Variants of a minibinder against TraW

The starting design is a 64-residue, three-helix minibinder that lies against the Type-F conjugative transfer system protein TraW of Vibrio nigripulchritudo, mainly through its third helix. Every structure and outcome here is computed, and none comes from measurement.

Target sequence: MKLAWIWLGVCLSVPAGAADLGKLGPTFPIGEEDLLTWIERRLTTMEASGELTRLVDDFQARVRQSVSTPPSLGLPTTERPQIFYVDPTLRFGHDILHPVSREPIARAGDTINPFDPDTWPPNTRLQHFRYNKVLVFLDTSDQRQIRWAASFQDPRPIRWILTGGNPKESTKDLSGPVYFDQRGDLVRRLRVRSVPSWVEQSGRYWRVTEVDISLKNVEETRP

Starting binder sequence: MLLTLEQALEVARQAAEADDSTQEFLDDYVEVVRKAHRKGPLTAADVVVLVAITDYWGKKLLED

Modelled complex:
Amino acid sequence: MKLAWIWLGVCLSVPAGAADLGKLGPTFPIGEEDLLTWIERRLTTMEASGELTRLVDDFQARVRQSVSTPPSLGLPTTERPQIFYVDPTLRFGHDILHPVSREPIARAGDTINPFDPDTWPPNTRLQHFRYNKVLVFLDTSDQRQIRWAASFQDPRPIRWILTGGNPKESTKDLSGPVYFDQRGDLVRRLRVRSVPSWVEQSGRYWRVTEVDISLKNVEETRP
Amino acid sequence: MLLTLEQALEVARQAAEADDSTQEFLDDYVEVVRKAHRKGPLTAADVVVLVAITDYWGKKLLED
């Protein structure tokens, strides 16, 4: 599973395979089965010349490099810190029908907030959901962010979400689980725009706290 | 009313057809619903709530 996430990121960051197909045959009349036959002929030619072995070796080297250090998300360092709130409310675009009675469980235009059970459909047996962890977004290629993170404390469990740096190496410097937001899914959903930032549940919202780690502010900006 | 797994997955698929952001996470919704169902059967409302949680946070944040 860890390799699957890294694999996905590596595939997205290695465009040579797609470009190779686009370059090899723009003028051929290609159907689906004809394309497979054409590819097989091309691969056989490349194998005979030793080109295929080299391409496989190059690809494997790129995969190994990406597994070591994922590509940075490129978020800027926080300079003008803000605190802002993000609404996790989902709005339904369609009716959702009960699979047996066919009556609506939810209607188009209805909203649901995972932090607010008053918005949940009736007959929910799930307990009130409360997110009891703190998400800390940082770039561990920046030593100042590592130093700030080492001084960051919270009574709740901390989840370290890298936007840059090596997650495996960062486990040596950070207390608790370390993740990398490889596709920027968390950054986008939580509207994180600079690092360091940390995120917590605040009532029915996510609260995002940006942190300025410049020398004059590091000692005084602890939340 | 408690759902079978197949019925719960049907509700999850309908909920995944909500606004643009939910469709790309269908595999995650399926996995979360399967895991929750192994711990005990779910109502249709439970599935809708699970999809809403999964849609916003992704499967990763729900793991311990």

The binder's third helix covers a largely hydrophobic surface that includes target Leu90, Phe92, Ile112, Trp120, Phe129 and Trp206. Its N-terminus and first helix rest along the target loop around Pro99, while its second helix reaches target Arg189.

Round 1 makes the change Leu3→Ser in the binder's N-terminal loop, where leucine rests on target Pro99. Predicted binding worsens sharply. The variant cannot be placed reliably on the target, so its contacts offer no explanation, though a polar side chain may suit this spot poorly. Leucine stays.

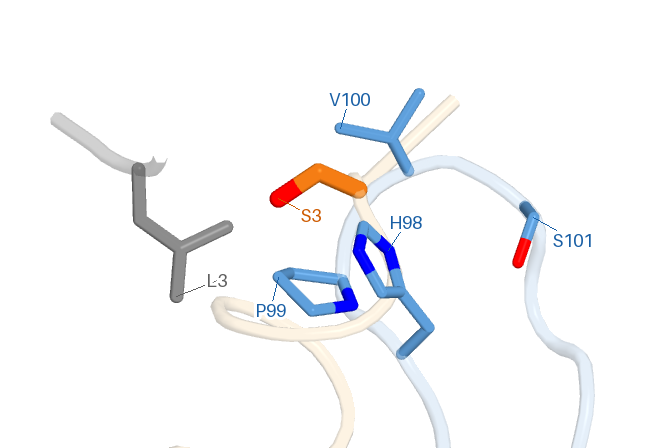
Leu3→Ser overlaid on the earlier pose near target His98, Pro99 and Val100, with the old side chain gray, the new one orange and target residues blue. Each close-up shows one of several predicted models, with close polar atoms joined by dashes; the description keeps to bonds found in a majority of the models.

Round 2 tries Leu61→Val in the C-terminal tail, where leucine touches target Leu186. The binder is modelled to hold the target about as firmly. Valine keeps that contact, adds target Tyr131 and Leu135, and forms a backbone hydrogen bond to Tyr131. Either aliphatic side chain seems adequate, and the change is not kept.

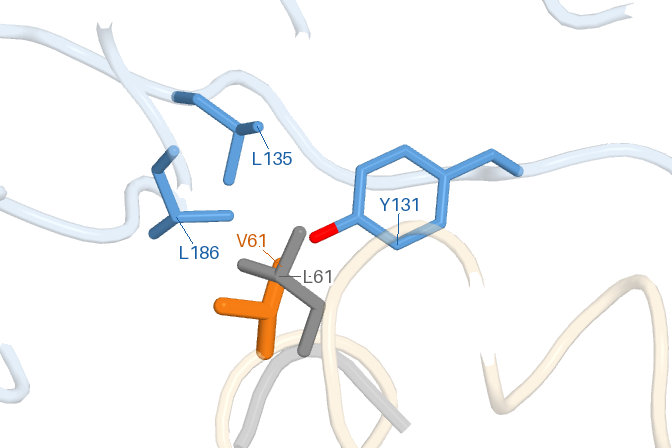
Leu61→Val with target Tyr131, Leu135 and Leu186.

Round 3 pairs Ile53→Val with Asp55→Leu in the third helix. Ile53 touches target Phe129, while Asp55 lies against target Leu90 and has a backbone hydrogen bond to target Arg189. The pair is predicted to leave binding essentially unchanged. These contacts all survive, and Val53 also meets target Pro114. A backbone bond needs no carboxylate, which may explain the tolerance at position 55. Neither change is kept.

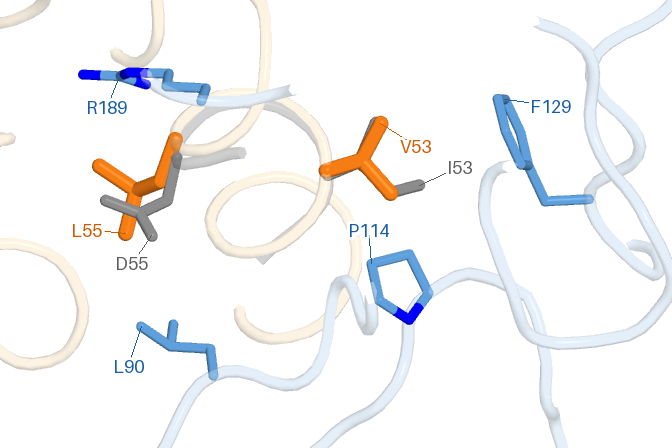
Ile53→Val and Asp55→Leu with target Leu90, Pro114, Phe129 and Arg189.

Round 4 makes Phe25→Glu in the second helix, replacing a ring that leans on target Arg189. Predicted binding holds. The binder shifts, and glutamate finds no lasting partner despite the arginine's opposite charge. The ring's contact appears dispensable, but the starting design remains the best so far.

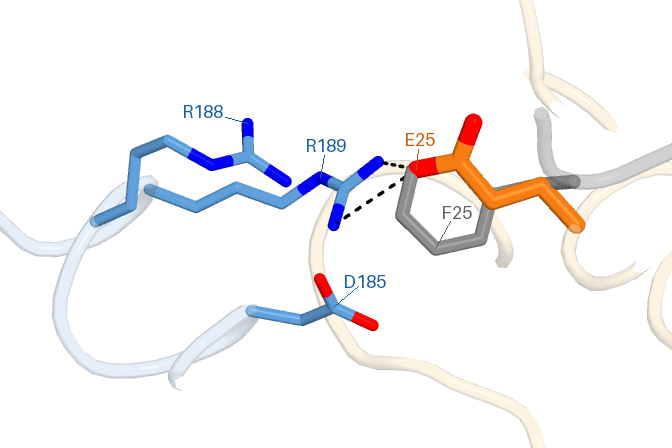
Phe25→Glu with target Asp185, Arg188 and Arg189.

Round 5 tries Ala45→Lys early in the third helix, where alanine sits against target Pro121 and Thr124. The binder is expected to hold the target less firmly. Lysine keeps only Pro121. Binder Leu2 and Thr43 both lose target Arg125, and Thr43 also loses its hydrogen bond to the backbone of target Asn123. The long, charged side chain probably disturbs the close approach to this loop, and alanine stays.

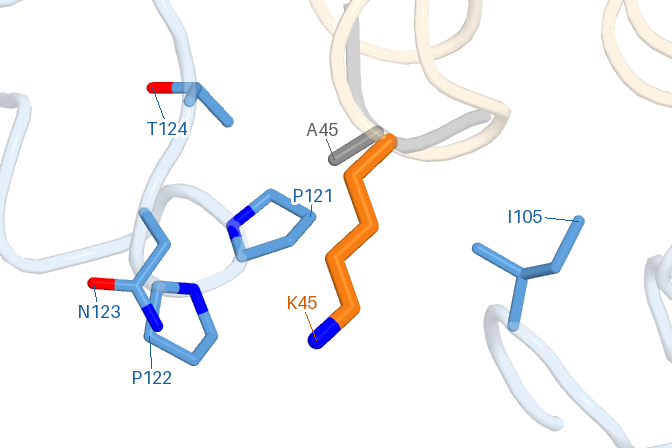
Ala45→Lys with target Ile105 and the loop from Pro121 to Thr124.

Round 6 combines Ala52→Leu and Ile53→Val in the middle of the third helix, where the old residues touch target Ile112 and Phe129, respectively. The pair is predicted to weaken binding greatly and is dropped. No dependable pose emerges. Since Val53 is tolerated in round 3, crowding by the larger Leu52 is the likelier cause, although neither change is tested alone.

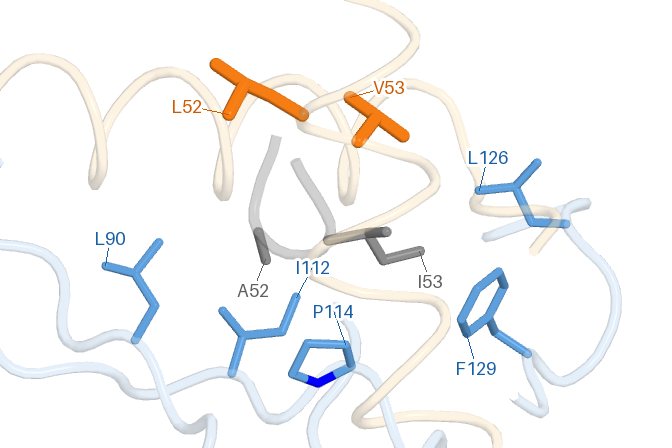
Ala52→Leu and Ile53→Val overlaid on the earlier pose near target Ile112, Pro114 and Phe129.

Round 7 combines Asp19→Leu in the first helix with Tyr56→Val in the third. Asp19 only grazes target Arg91, while Tyr56 contacts target Pro88, Arg189 and Trp206. Predicted binding improves greatly. In a shifted pose, Leu19 lies on target Leu90 and Phe92. Val56 keeps Pro88 and Trp206 and trades Arg189 for target Leu90 and Pro114, and binder Leu61 gains target Tyr131. Aliphatic side chains from two helices now converge on Leu90, plausibly burying this nonpolar patch better, but their separate contributions are unknown. This becomes the best design so far.

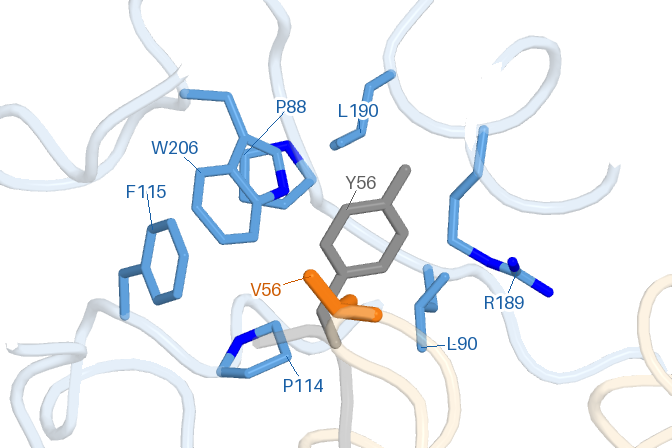
Tyr56→Val with target Pro88, Leu90, Pro114, Arg189 and Trp206.

Round 8 adds Trp57→Val to that design. This third-helix tryptophan spans target Phe115, Phe129, Arg130, Tyr131 and Trp206. With valine, the binder is modelled to hold the target more firmly. Val57 retains Phe129, Tyr131 and Trp206, and binder Leu61 stops packing against Tyr131. Elsewhere, binder Pro41 gains a backbone hydrogen bond to target Arg125, while binder Asp46 and Ile53 gain target Thr124 and Pro114, respectively. Less bulk among the target's aromatic rings may let the whole helix seat better. The change is carried forward.

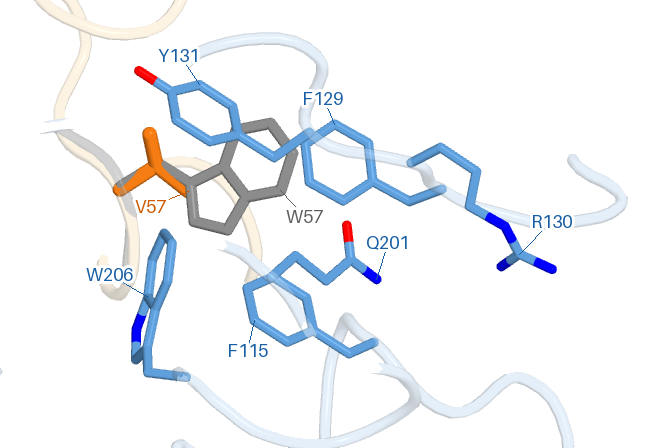
Trp57→Val with target Phe115, Phe129, Tyr131 and Trp206.

Round 9 makes Val49→Ala and Asp55→Pro in the third helix. Val49 touches target Trp120 and Leu126, and Asp55 still meets target Leu90 and Arg189. The pair is predicted to weaken binding. Ala49 loses Leu126, and Pro55 loses Leu90 but keeps the backbone bond to Arg189. Binder Val56 loses target Pro88 and Leu90, and new hydrogen bonds to target His94 and Tyr179 apparently do not compensate. Reduced hydrophobic cover, distortion of the helix by proline, or both could be responsible. Both changes are dropped.

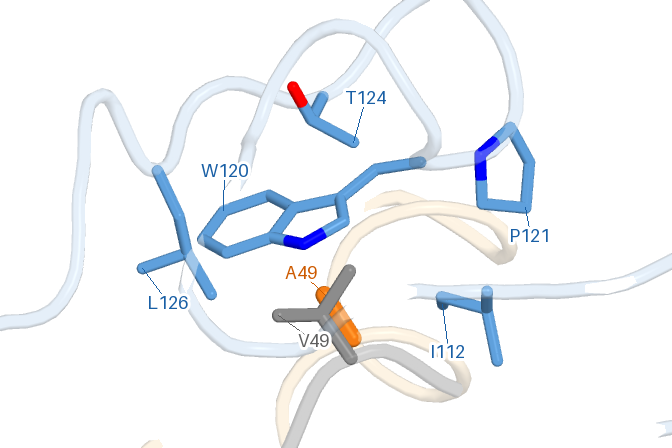
Val49→Ala with target Trp120, Pro121 and Leu126.

Round 10 applies Phe25→Glu to the best design so far, in which the ring only brushes target Asp185 and Arg189. The binder is expected to hold the target more firmly. Glutamate again has no steady partner, so direct contacts do not explain the gain. A charged residue may suit this position once the ring has little to pack against, which would fit the neutral result in round 4. Glu25 is carried forward.

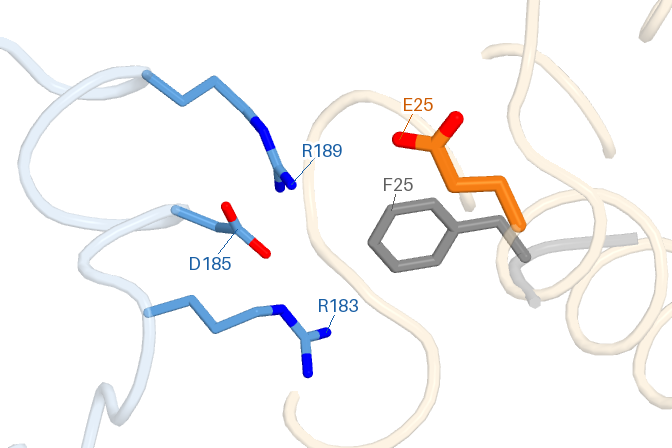
Phe25→Glu with target Arg183, Asp185 and Arg189.

Round 11 tries Gln7→Leu in the first helix, where glutamine touches target Pro99. Predicted binding holds. Leucine makes the same contact, suggesting that extra hydrophobicity adds little here. Glutamine stays.

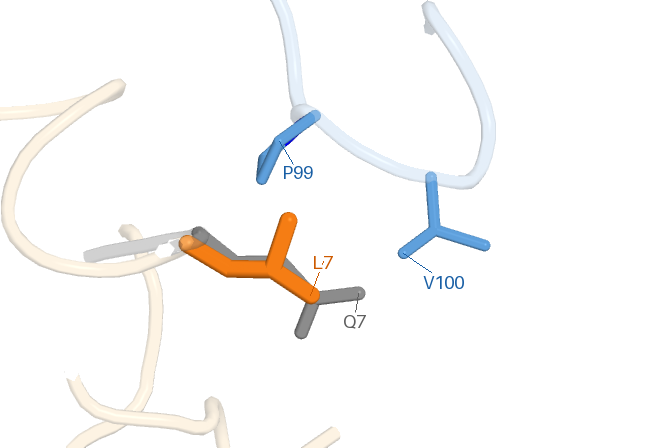
Gln7→Leu with target Pro99 and Val100.

Round 12 makes Pro41→Tyr in the loop before the third helix, where the proline's backbone hydrogen bonds to target Arg125. The binder is modelled to hold the target about as firmly. The bond persists, presumably because it needs no particular side chain, and binder Ala44 picks up target His98. Proline stays.

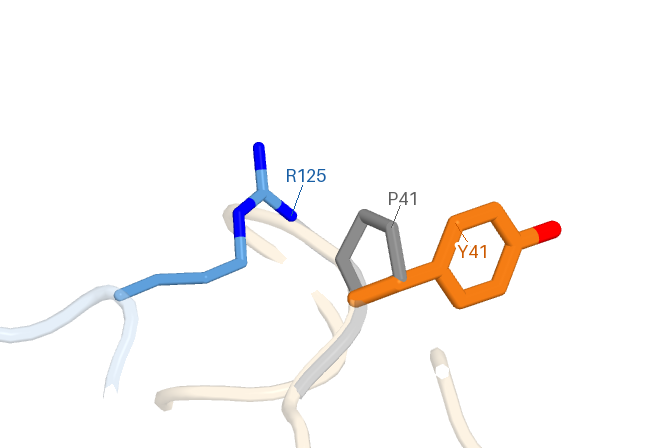
Pro41→Tyr with target Arg125.

Round 13 tries Met1→Gln at the N-terminus, where methionine lies on target His98 and Val100. The change is predicted to leave binding much the same. Glutamine keeps only Val100, so the His98 contact seems to matter little. The change is not kept.

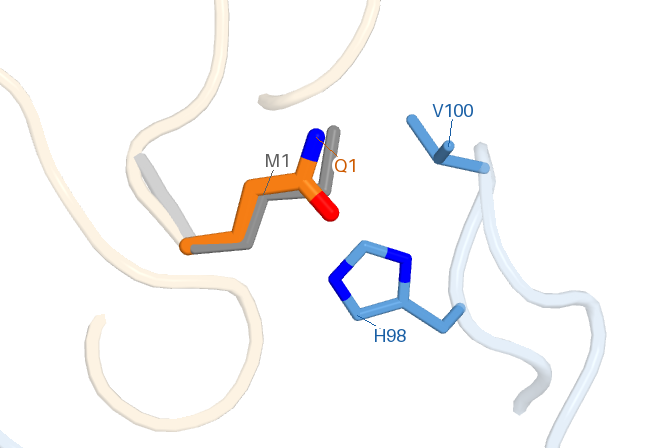
Met1→Gln with target His98 and Val100.

Round 14 makes Leu3→Ala, shortening the side chain that touches target Pro99. Predicted binding holds. Alanine has no lasting contact, but binder Leu2 takes up Pro99 and binder Met1 reaches target Arg125. Losing leucine's contact is therefore unlikely to explain round 1 by itself. Serine's polarity may matter, or the improved interface may be more forgiving. Leucine stays.

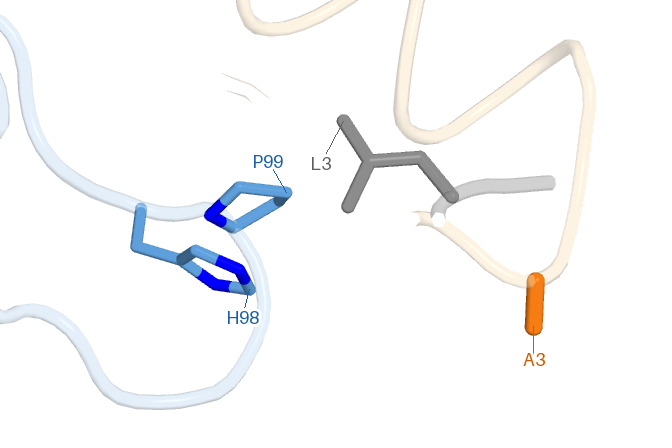
Leu3→Ala with target His98 and Pro99.

Round 15 tries Met1→Ser, again replacing the side chain on target His98 and Val100. The binder is expected to hold the target about as firmly. Serine merely skims His98, which together with round 13 suggests that this terminal packing contributes little. Methionine stays.

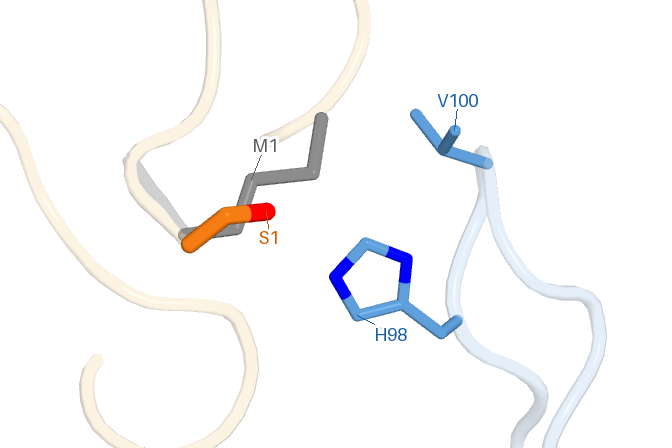
Met1→Ser with target His98 and Val100.

The best design overall is the one from round 10, carrying Asp19→Leu, Phe25→Glu, Tyr56→Val and Trp57→Val. It is predicted to bind far better than the start, and its interface is modelled with confidence.

Final binder sequence: MLLTLEQALEVARQAAEALDSTQEELDDYVEVVRKAHRKGPLTAADVVVLVAITDVVGKKLLED

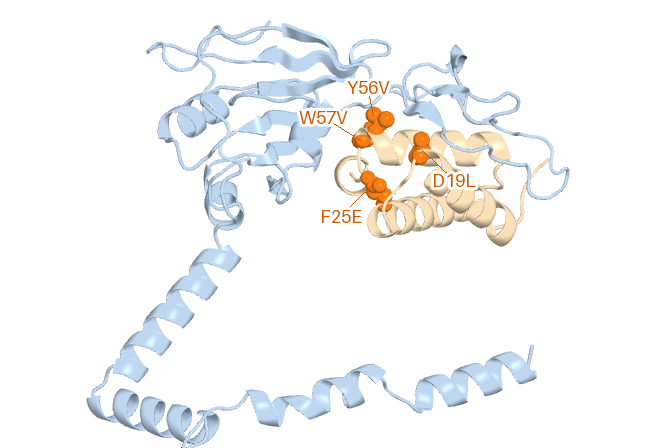
The whole final complex, with the target pale blue, the binder pale orange and the side chains that differ from the start as orange spheres.

Against TraW, the predictions favor a third helix with a face of compact hydrophobic side chains. Alanine suits binder positions 45 and 52, beside target Pro121 and Ile112. Valine suits 48, 49, 56 and 57, against target aromatics such as Phe92, Trp120 and Trp206, and at 57 it does better than tryptophan. Leu19 and Val56 are favored as a pair around target Leu90, and in that setting glutamate is preferred to phenylalanine at 25.

Polar contacts border this core in the final model, although no round changes the following residues. Binder Gln14, Thr43 and Asp46 hydrogen bond to the backbone of target loops, and binder Glu24 and Asp64 form salt bridges with target Arg183 and Lys133. Binder positions 1, 7, 41 and 61 tolerate the replacements tried. The predictions argue against lysine at 45 and, at least in the starting design, serine at 3. On the evidence of paired changes only, they also disfavor added bulk at 52 and a smaller side chain at 49 together with proline at 55.